# Shaping an antibody against a Rieske domain

Our starting design is an antibody Fv whose heavy and light chains both rest on the loops and a short helix of a Rieske domain-containing protein from the Bacteroidota/Chlorobiota group. Every structure and binding outcome here is a computed prediction, not an assay result.

Target: MSDFFHFPKKKINGTEYWEILDRDKLSEKKGVRVVLGDDFEYQIAVFLVNGKTYAVSNICPHRHQEKIFEGFIRENDKVMCPLHGWTYFLATGENTNPNQGVGSIQTFNLIELEGKIYLEKPEIKIPKWRNI

Starting design: VH: DVQLQESGPSLVKPSQTLSLTCSVTGDSISREEWSWIRKFPGNRLEYMGYVDMDGNAEYNPSLKSRISITRDTSKNQYYLDLNSVTTEDTATYYCANDLLAYWGQGTLVTVSA VL: DIVLTQSPATLSVTPGNSVSLSCRASQSVGQHLHWYQQKSHESPRLLIKYVSTRISGIPSRFRGRGRGTRFRLSINSVETEDFGMYFCQQSGETIDTFGGGTKLEIK

The two are predicted to dock like this:
């Protein structure tokens, strides 16, 4: 079972990182979808907001649609899914209204080195309602 | 483990309201989206609609004028109400989670005078 | 509504032979196409999610492929427990719909 594609790797302070994207592919507040493997769940959305990069799962918990990369950046700290308007903090993945029962979206660590974006080796967590 | 169980009458008269309950164990219904599906004689499946994590529902357009899907998170149950039934509503009714991975066992409802 | 058209309606096969079931969508559903098996007096059983991902415990003889509007479920070396109804289902941006089913029966 090979779940992830093979990416160029770099080890930094004992932590493995994957080269996933050229920095020049990022534009302010415009998401980029990065497919990490063959499983439908293995995709992330990468955003550049005020010079900082963020990575979140591309799968919205609501209806399981792969549209977060097309989302709208709100208040420089949140992404709103374009289909039903569910909104998540980029830094934490928390839903802006967690009392409505919508789960959080997974976040991932990025670093930028020498014009490239590196993703810390991910562990993709499939929420219980999508684990089949 | 998530388990779903349908309950309600097996016989309903024409023009009445068909009301079913789905009881969910093993997870809180407030954290998922929950569906109703029916299977007609002749093996045709029809997706009827769902209730979402906010308690809002969306319905198959063919049923929209007479269907209601609601929930009670304190009882961990969600419900189907189908108004003004006819013999054409005779079917096996299933509850299921989002992605339709966990299904109840189904309950046959016959609409007959 | 997205209409899913399954063909053939009935497929007769001798155990040990391989079959392929077709599902065509009236408009693109992307990867939001799933396959179910239903045997008599049982609830539907999800076999394959998102076109090609087998559910845990589903034998490797079941394989899904396709994209957009055209999808197929293959069963290599059909076993006697495989006979029954097979449905495709879409879960795209619109309300879910099911195909009309293919009955897989012994020849």
């Amino acid at each position: 079972m090979s779940d992830f594609f093979h990416f160029p790797k770099k080890k930094i302070n004992g932590t493995e990182y994957w080269e996933i994207l050229d920095r020049d592919k990022l534009s302010e507040k415009k998401g980029v979808r990065v497919v990490l493997g063959d499983d439908f769940e293995y995709q992330i959305a990468v955003f550049l907001v005020n010079g900082k990069t963020y990575a979140v799962s591309n799968i919205c918990p609501h209806r399981h649609q792969e549209k977060i990369f097309e989302g709208f950046i709100r208040e420089n700290d949140k992404v709103m899914c374009p289909l039903h308007g569910w909104t998540y903090f980029l830094a934490t993945g928390e839903n802006t209204n967690p009392n409505q029962g919508v789960g959080s979206i997974q976040t991932f660590n990025l670093i930028e080195l020498e014009g490239k974006i590196y993703l810390e080796k991910p562990e993709i967590k499939i929420p219980k309602w999508r684990n089949i | 483990d998530v388990q779903l169980q349908e309950s309600g009458p097996s016989l309903v008269k024409p023009s009445q309201t068909l009301s079913l309950t789905c009881s969910v164990t093993g997870d809180s219904i407030s954290r998922e989206e929950w569906s109703w599906i029916r299977k007609f004689p002749g093996n045709r499946l029809e997706y009827m609609g769902y209730v979402d994590m906010d308690g809002n529902a969306e319905y198959n357009p063919s049923l929209k004028s007479r269907i209601s899907i609601t929930r009670d998170t304190s009882k961990n149950q969600y419900y189907l109400d189908l108004n003004s039934v006819t013999t054409e509503d005779t079917a096996t009714y299933y509850c299921a989670n989002d992605l339709l991975a966990y299904w109840g066992q189904g309950t046959l409802v016959t609409v007959s005078a | 509504d997205i209409v899913l058209t399954q063909s053939p309606a009935t497929l007769s096969v001798t155990p040990g032979n391989s079959v392929s079931l077709s599902c065509r969508a009236s408009q693109s559903v992307g990867q939001h196409l799933h396959w179910y098996q239903q045997k008599s007096h049982e609830s539907p059983r999800l076999l394959i999610k998102y076109v090609s991902t087998r559910i845990s415990g589903i034998p490797s003889r079941f394989r899904g492929r396709g994209r957009g509007t055209r999808f197929r479920l293959s069963i290599n070396s059909v076993e006697t427990e495989d006979f029954g109804m097979y449905f495709c289902q879409q879960s795209g941006e619109t309300i879910d719909t099911f195909g009309g089913g293919t009955k897989l029966e012994i020849k």

Numbering is sequential along each chain, not by an antibody scheme. Heavy-chain E33 and light-chain D96 form salt bridges with target R63, while heavy-chain D98 hydrogen-bonds to target H64. Around this centre, the antibody leans on target F40, W86, W129 and I132.

## Mutant 1

A quick check on heavy-chain G26->F + Y102->V: gain, loss, or wash?

Result: A predicted gain, and this becomes the current lead.

Heavy-chain position 26 has no stable target contact before or after, and position 102 merely shifts from grazing target N131 to grazing I132. Elsewhere, packing rearranges: target W129, for example, trades heavy-chain E32 for heavy-chain L99 and light-chain K49. Neither mutation's own contacts explain the gain.

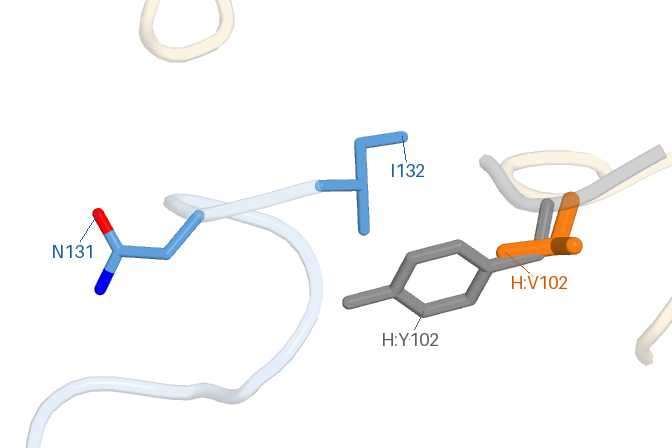
Heavy-chain Y102->V, with the old side chain gray, the new one orange, and target N131 and I132 blue. The close-ups each come from a single predicted structure, whose polar contacts are dashed; a bond that most other predictions lack is treated as absent in the text.

## Mutant 2

Would you tell me whether heavy-chain Y50->Q + D98->N is predicted to improve on the current lead?

Result: No, a large step backward.

In the lead, the tyrosine lies against target R63 and the aspartate hydrogen-bonds to target H64. The mutant cannot be placed reliably; losing the ring, the charge or both may be responsible.

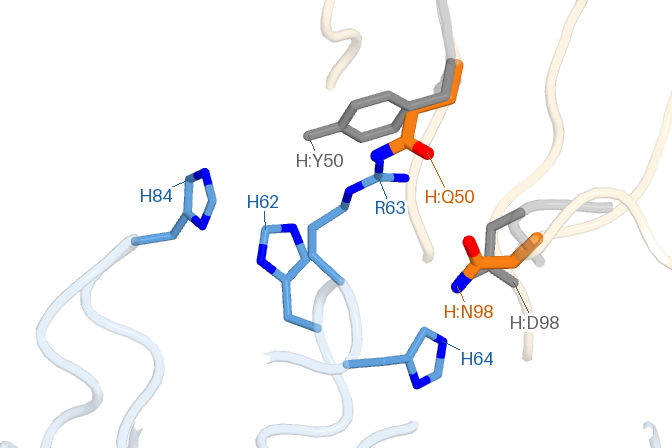
Heavy-chain Y50->Q + D98->N, overlaid on the lead's pose near target R63 and H64.

## Mutant 3

If heavy-chain Y50->W + D98->G were built, would it beat the current lead?

Result: Probably not; it is predicted to fall far short.

No convincing pose emerges. Tryptophan may crowd target R63, and glycine has no side chain to offer target H64.

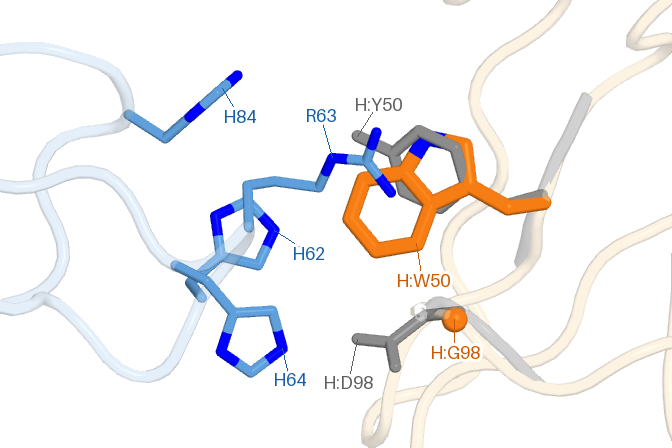
Heavy-chain Y50->W + D98->G, overlaid on the lead's pose near target R63 and H64.

## Mutant 4

Is heavy-chain D54->F + light-chain T53->L harmful or helpful to the complex?

Result: Harmful, as modelled.

Phenylalanine touches target W86, N97 and Q100 but gives up the aspartate's hydrogen bond to Q100. Leucine keeps the threonine's contact with target W129 but not R130. The salt bridge from heavy-chain E33 to target R63 also goes, so the added packing seems a poor trade for polar bonds.

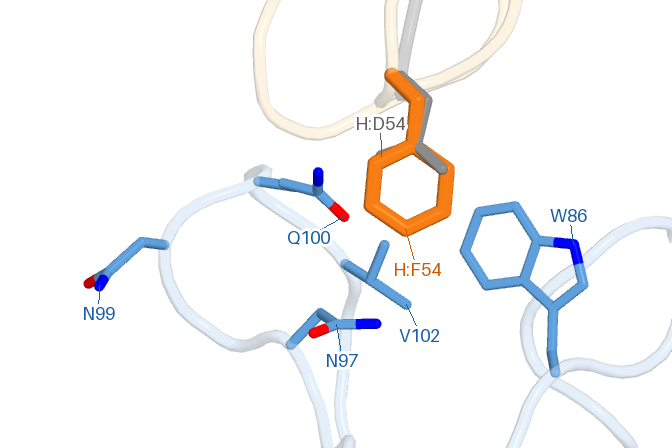
Heavy-chain D54->F beside target W86, N97 and Q100.

## Mutant 5

Heavy-chain E32->V + light-chain Y50->K: gain, loss, or wash?

Result: A large predicted loss.

The glutamate only brushes target K128, whereas the tyrosine rests against target F40 and W129. Lysine may suit those aromatic neighbours poorly, but without a dependable pose we cannot assign blame.

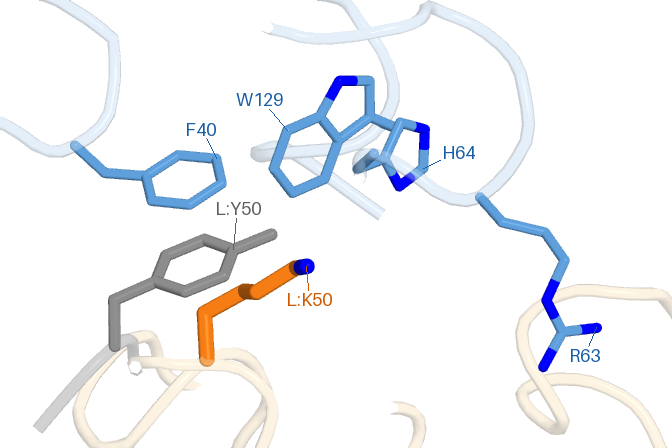
Light-chain Y50->K beside target F40 and W129.

## Mutant 6

Is heavy-chain D54->E + light-chain D96->E predicted to be an improvement?

Result: No, a long step backward.

The lead's aspartates make a hydrogen bond to target Q100 and a salt bridge with target R63, respectively. Glutamate keeps the charge, yet the mutant's placement becomes uncertain, suggesting that length matters at one site or both.

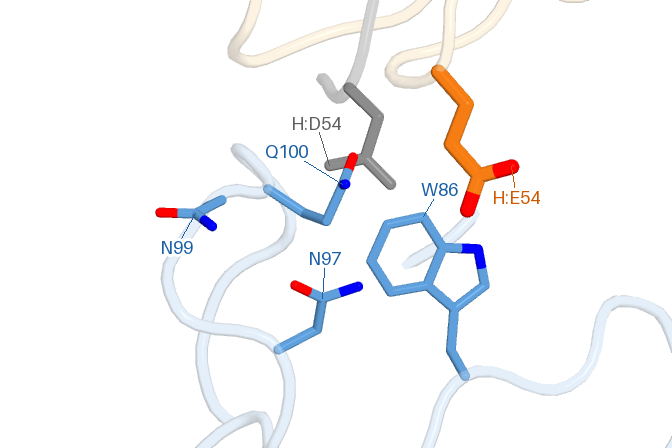
Heavy-chain D54->E beside target W86, N97 and Q100.

## Mutant 7

Suppose we built light-chain I55->L + G92->P: would it outdo the current lead?

Result: Probably not; its computed binding is far weaker.

The isoleucine nestles against target W129 and I132, and the glycine's backbone hydrogen-bonds to target Q65. Leucine branches differently and proline constrains the backbone, so either could explain why no reliable pose appears.

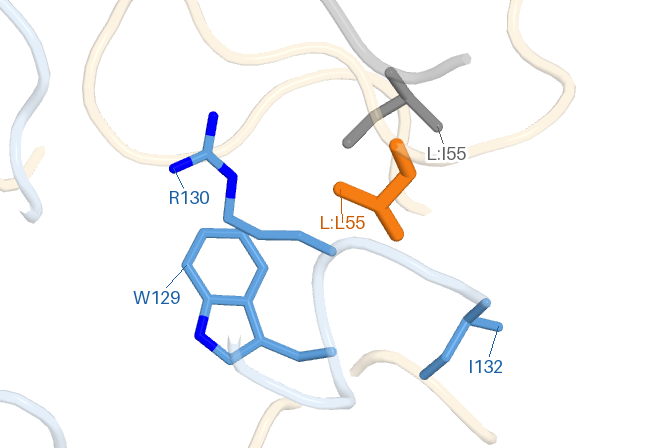
Light-chain I55->L beside target W129, R130 and I132.

## Mutant 8

Does heavy-chain E33->K + light-chain Y50->L harm or help?

Result: It is predicted to do severe harm.

The glutamate hydrogen-bonds to target H62 and pairs with R63, which lysine would probably repel. Leucine removes the ring lying against target F40 and W129. The mutant has no trustworthy pose to confirm either explanation.

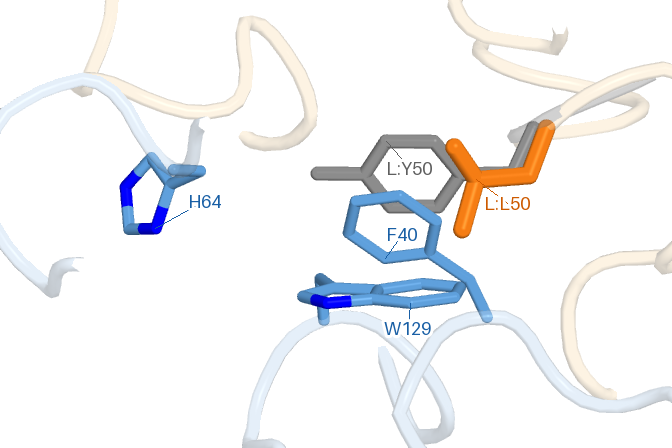
Light-chain Y50->L, overlaid on the lead's pose near target F40, H64 and W129.

## Mutant 9

A quick check on heavy-chain L99->Q: gain, loss, or wash?

Result: A large predicted gain, carried forward into the current lead.

Leucine touches target H64 and W129; glutamine keeps only H64. Contacts elsewhere with target V102 and R130 also drop away. A polar amide may sit more comfortably beside the histidine, but the contacts alone do not explain the gain.

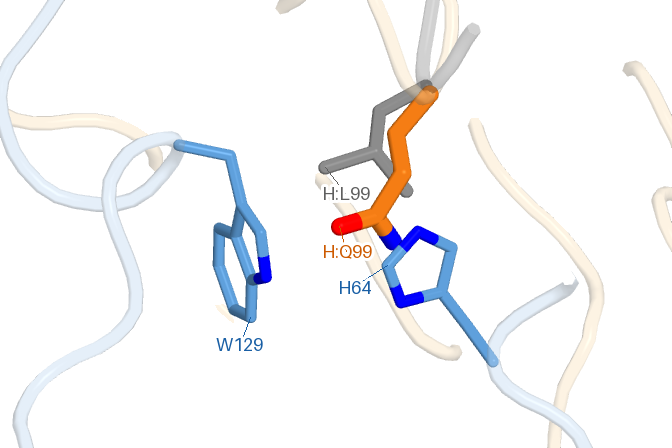
Heavy-chain L99->Q beside target H64 and W129.

## Mutant 10

Would you expect heavy-chain Q99->L + light-chain Q31->R to improve on the current lead?

Result: No, the prediction is a major step backward.

The first mutation undoes the helpful change beside target H64, and the second replaces a glutamine resting on target F40. The pose becomes uncertain, and we cannot separate the arginine's effect from the reversal.

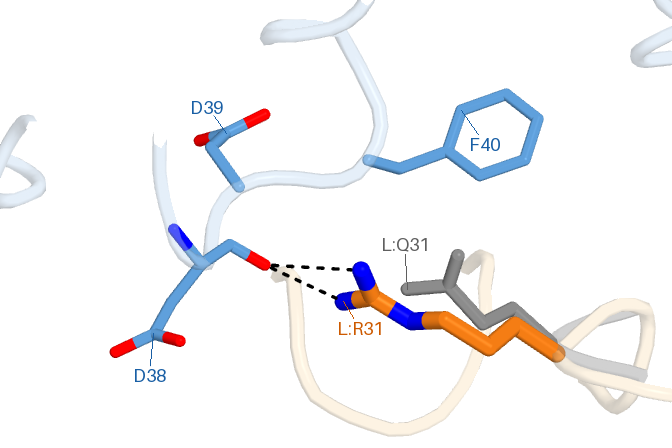
Light-chain Q31->R beside target D38, D39 and F40.

## Mutant 11

If built, would heavy-chain M53->Q + D54->A beat the current lead?

Result: Most likely, yes; it is predicted to bind better and takes over as lead.

The methionine touches target W86 and V102. Glutamine keeps V102, adds G101 and hydrogen-bonds to the backbone of target P61. Alanine gives up the hydrogen bond the aspartate now makes to target N97, but settles against W86 and Q100, bonding backbone to backbone with the latter.

Mutants with phenylalanine or glutamate at heavy-chain position 54 fare worse, so a small residue may fit best, though no mutant isolates this.

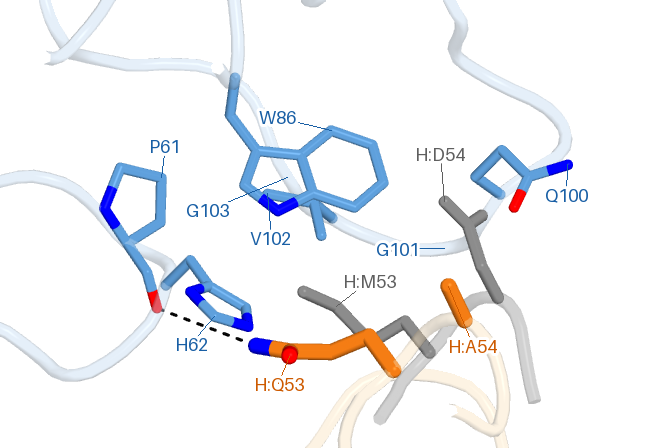
Heavy-chain M53->Q + D54->A beside target P61, W86, Q100 and V102.

## Mutant 12

Is heavy-chain R31->E + light-chain T53->R harmful or helpful?

Result: Harmful, by prediction.

Heavy-chain position 31 loses only a glancing contact with target G101. The new light-chain arginine keeps the threonine's contact with target W129, hydrogen-bonds to target S2 and pairs with D39, but sits close to positively charged target R130. Heavy-chain E33 also loses packing and a hydrogen bond with target R63. These costs may outweigh the new bonds.

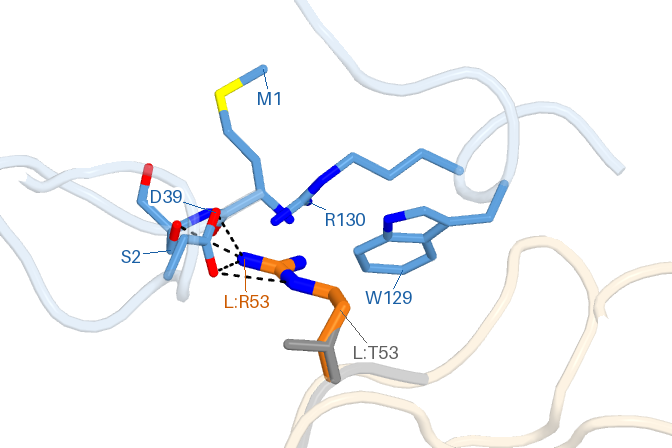
Light-chain T53->R beside target S2, D39, W129 and R130.

## Mutant 13

Light-chain H32->R: gain, loss, or wash?

Result: A predicted loss.

Histidine touches target F40 and Q65 and hydrogen-bonds to E66. Arginine forms a salt bridge with target E66 and bonds to the backbone of R63 and H64, but leaves F40, while light-chain S91 loses its bond to target Q65. The longer side chain seems to disturb more than it adds.

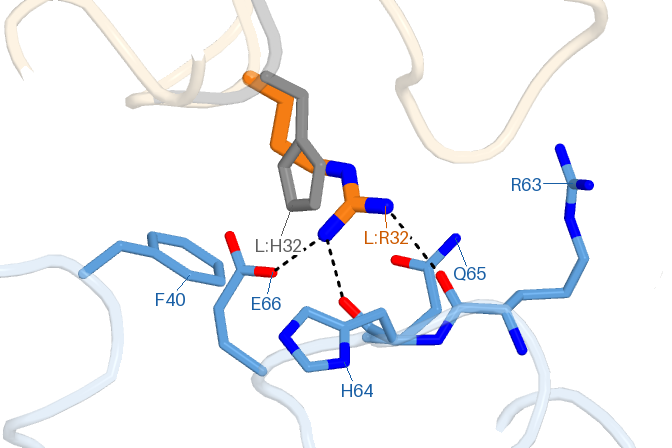
Light-chain H32->R beside target F40 and R63 through E66.

## Mutant 14

Can you tell me whether light-chain Y50->F is predicted to improve on the current lead?

Result: No, a large step backward.

Phenylalanine keeps the tyrosine's contacts with target F40 and W129 and adds H64. However, heavy-chain D98 loses its hold on target H64, and light-chain H32 leaves target F40. The hydroxyl may help position the ring so that these neighbouring contacts survive.

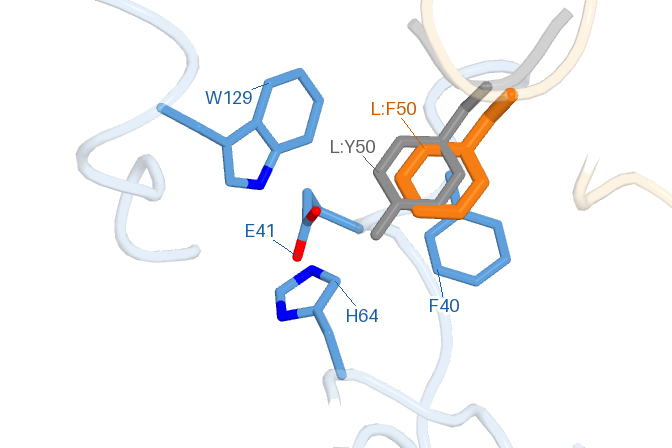
Light-chain Y50->F beside target F40, H64 and W129.

## What does this target want?

The best design overall is mutant 11, predicted to bind far better than the start. It carries heavy-chain G26->F + M53->Q + D54->A + L99->Q + Y102->V, with the light chain unchanged.

Final design: VH: DVQLQESGPSLVKPSQTLSLTCSVTFDSISREEWSWIRKFPGNRLEYMGYVDQAGNAEYNPSLKSRISITRDTSKNQYYLDLNSVTTEDTATYYCANDQLAVWGQGTLVTVSA VL: DIVLTQSPATLSVTPGNSVSLSCRASQSVGQHLHWYQQKSHESPRLLIKYVSTRISGIPSRFRGRGRGTRFRLSINSVETEDFGMYFCQQSGETIDTFGGGTKLEIK

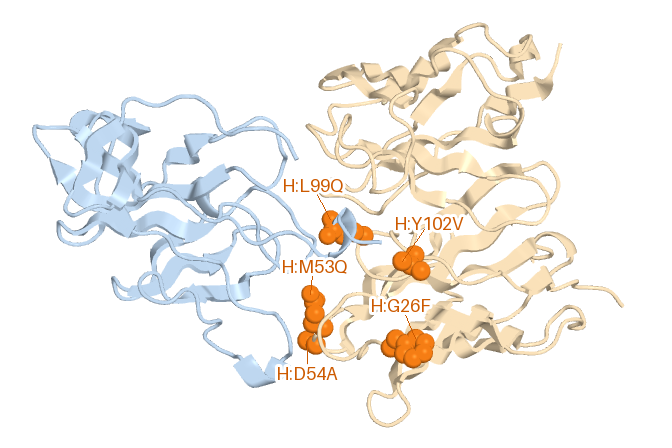
The final complex, with the target pale blue, the antibody pale orange and the mutated side chains as orange spheres.

The predictions favor keeping the arrangement around target R63 and H64: acids at heavy-chain E33 and D98 and light-chain D96, and tyrosine at heavy-chain Y50. Glutamine rather than leucine at heavy-chain position 99 is the clearest single gain. Near target P61, W86 and Q100, heavy-chain Q53 and A54 are favored as a pair, one reaching for backbone and the other staying small. Near target F40, single mutations support keeping light-chain Y50, hydroxyl included, and the compact light-chain H32.

On the less certain evidence of paired mutations, the predictions discourage removing, reversing or lengthening the central acids, adding bulk at heavy-chain position 54, and placing positive charge beside target R130. They favor preserving the central contacts over adding salt bridges around them.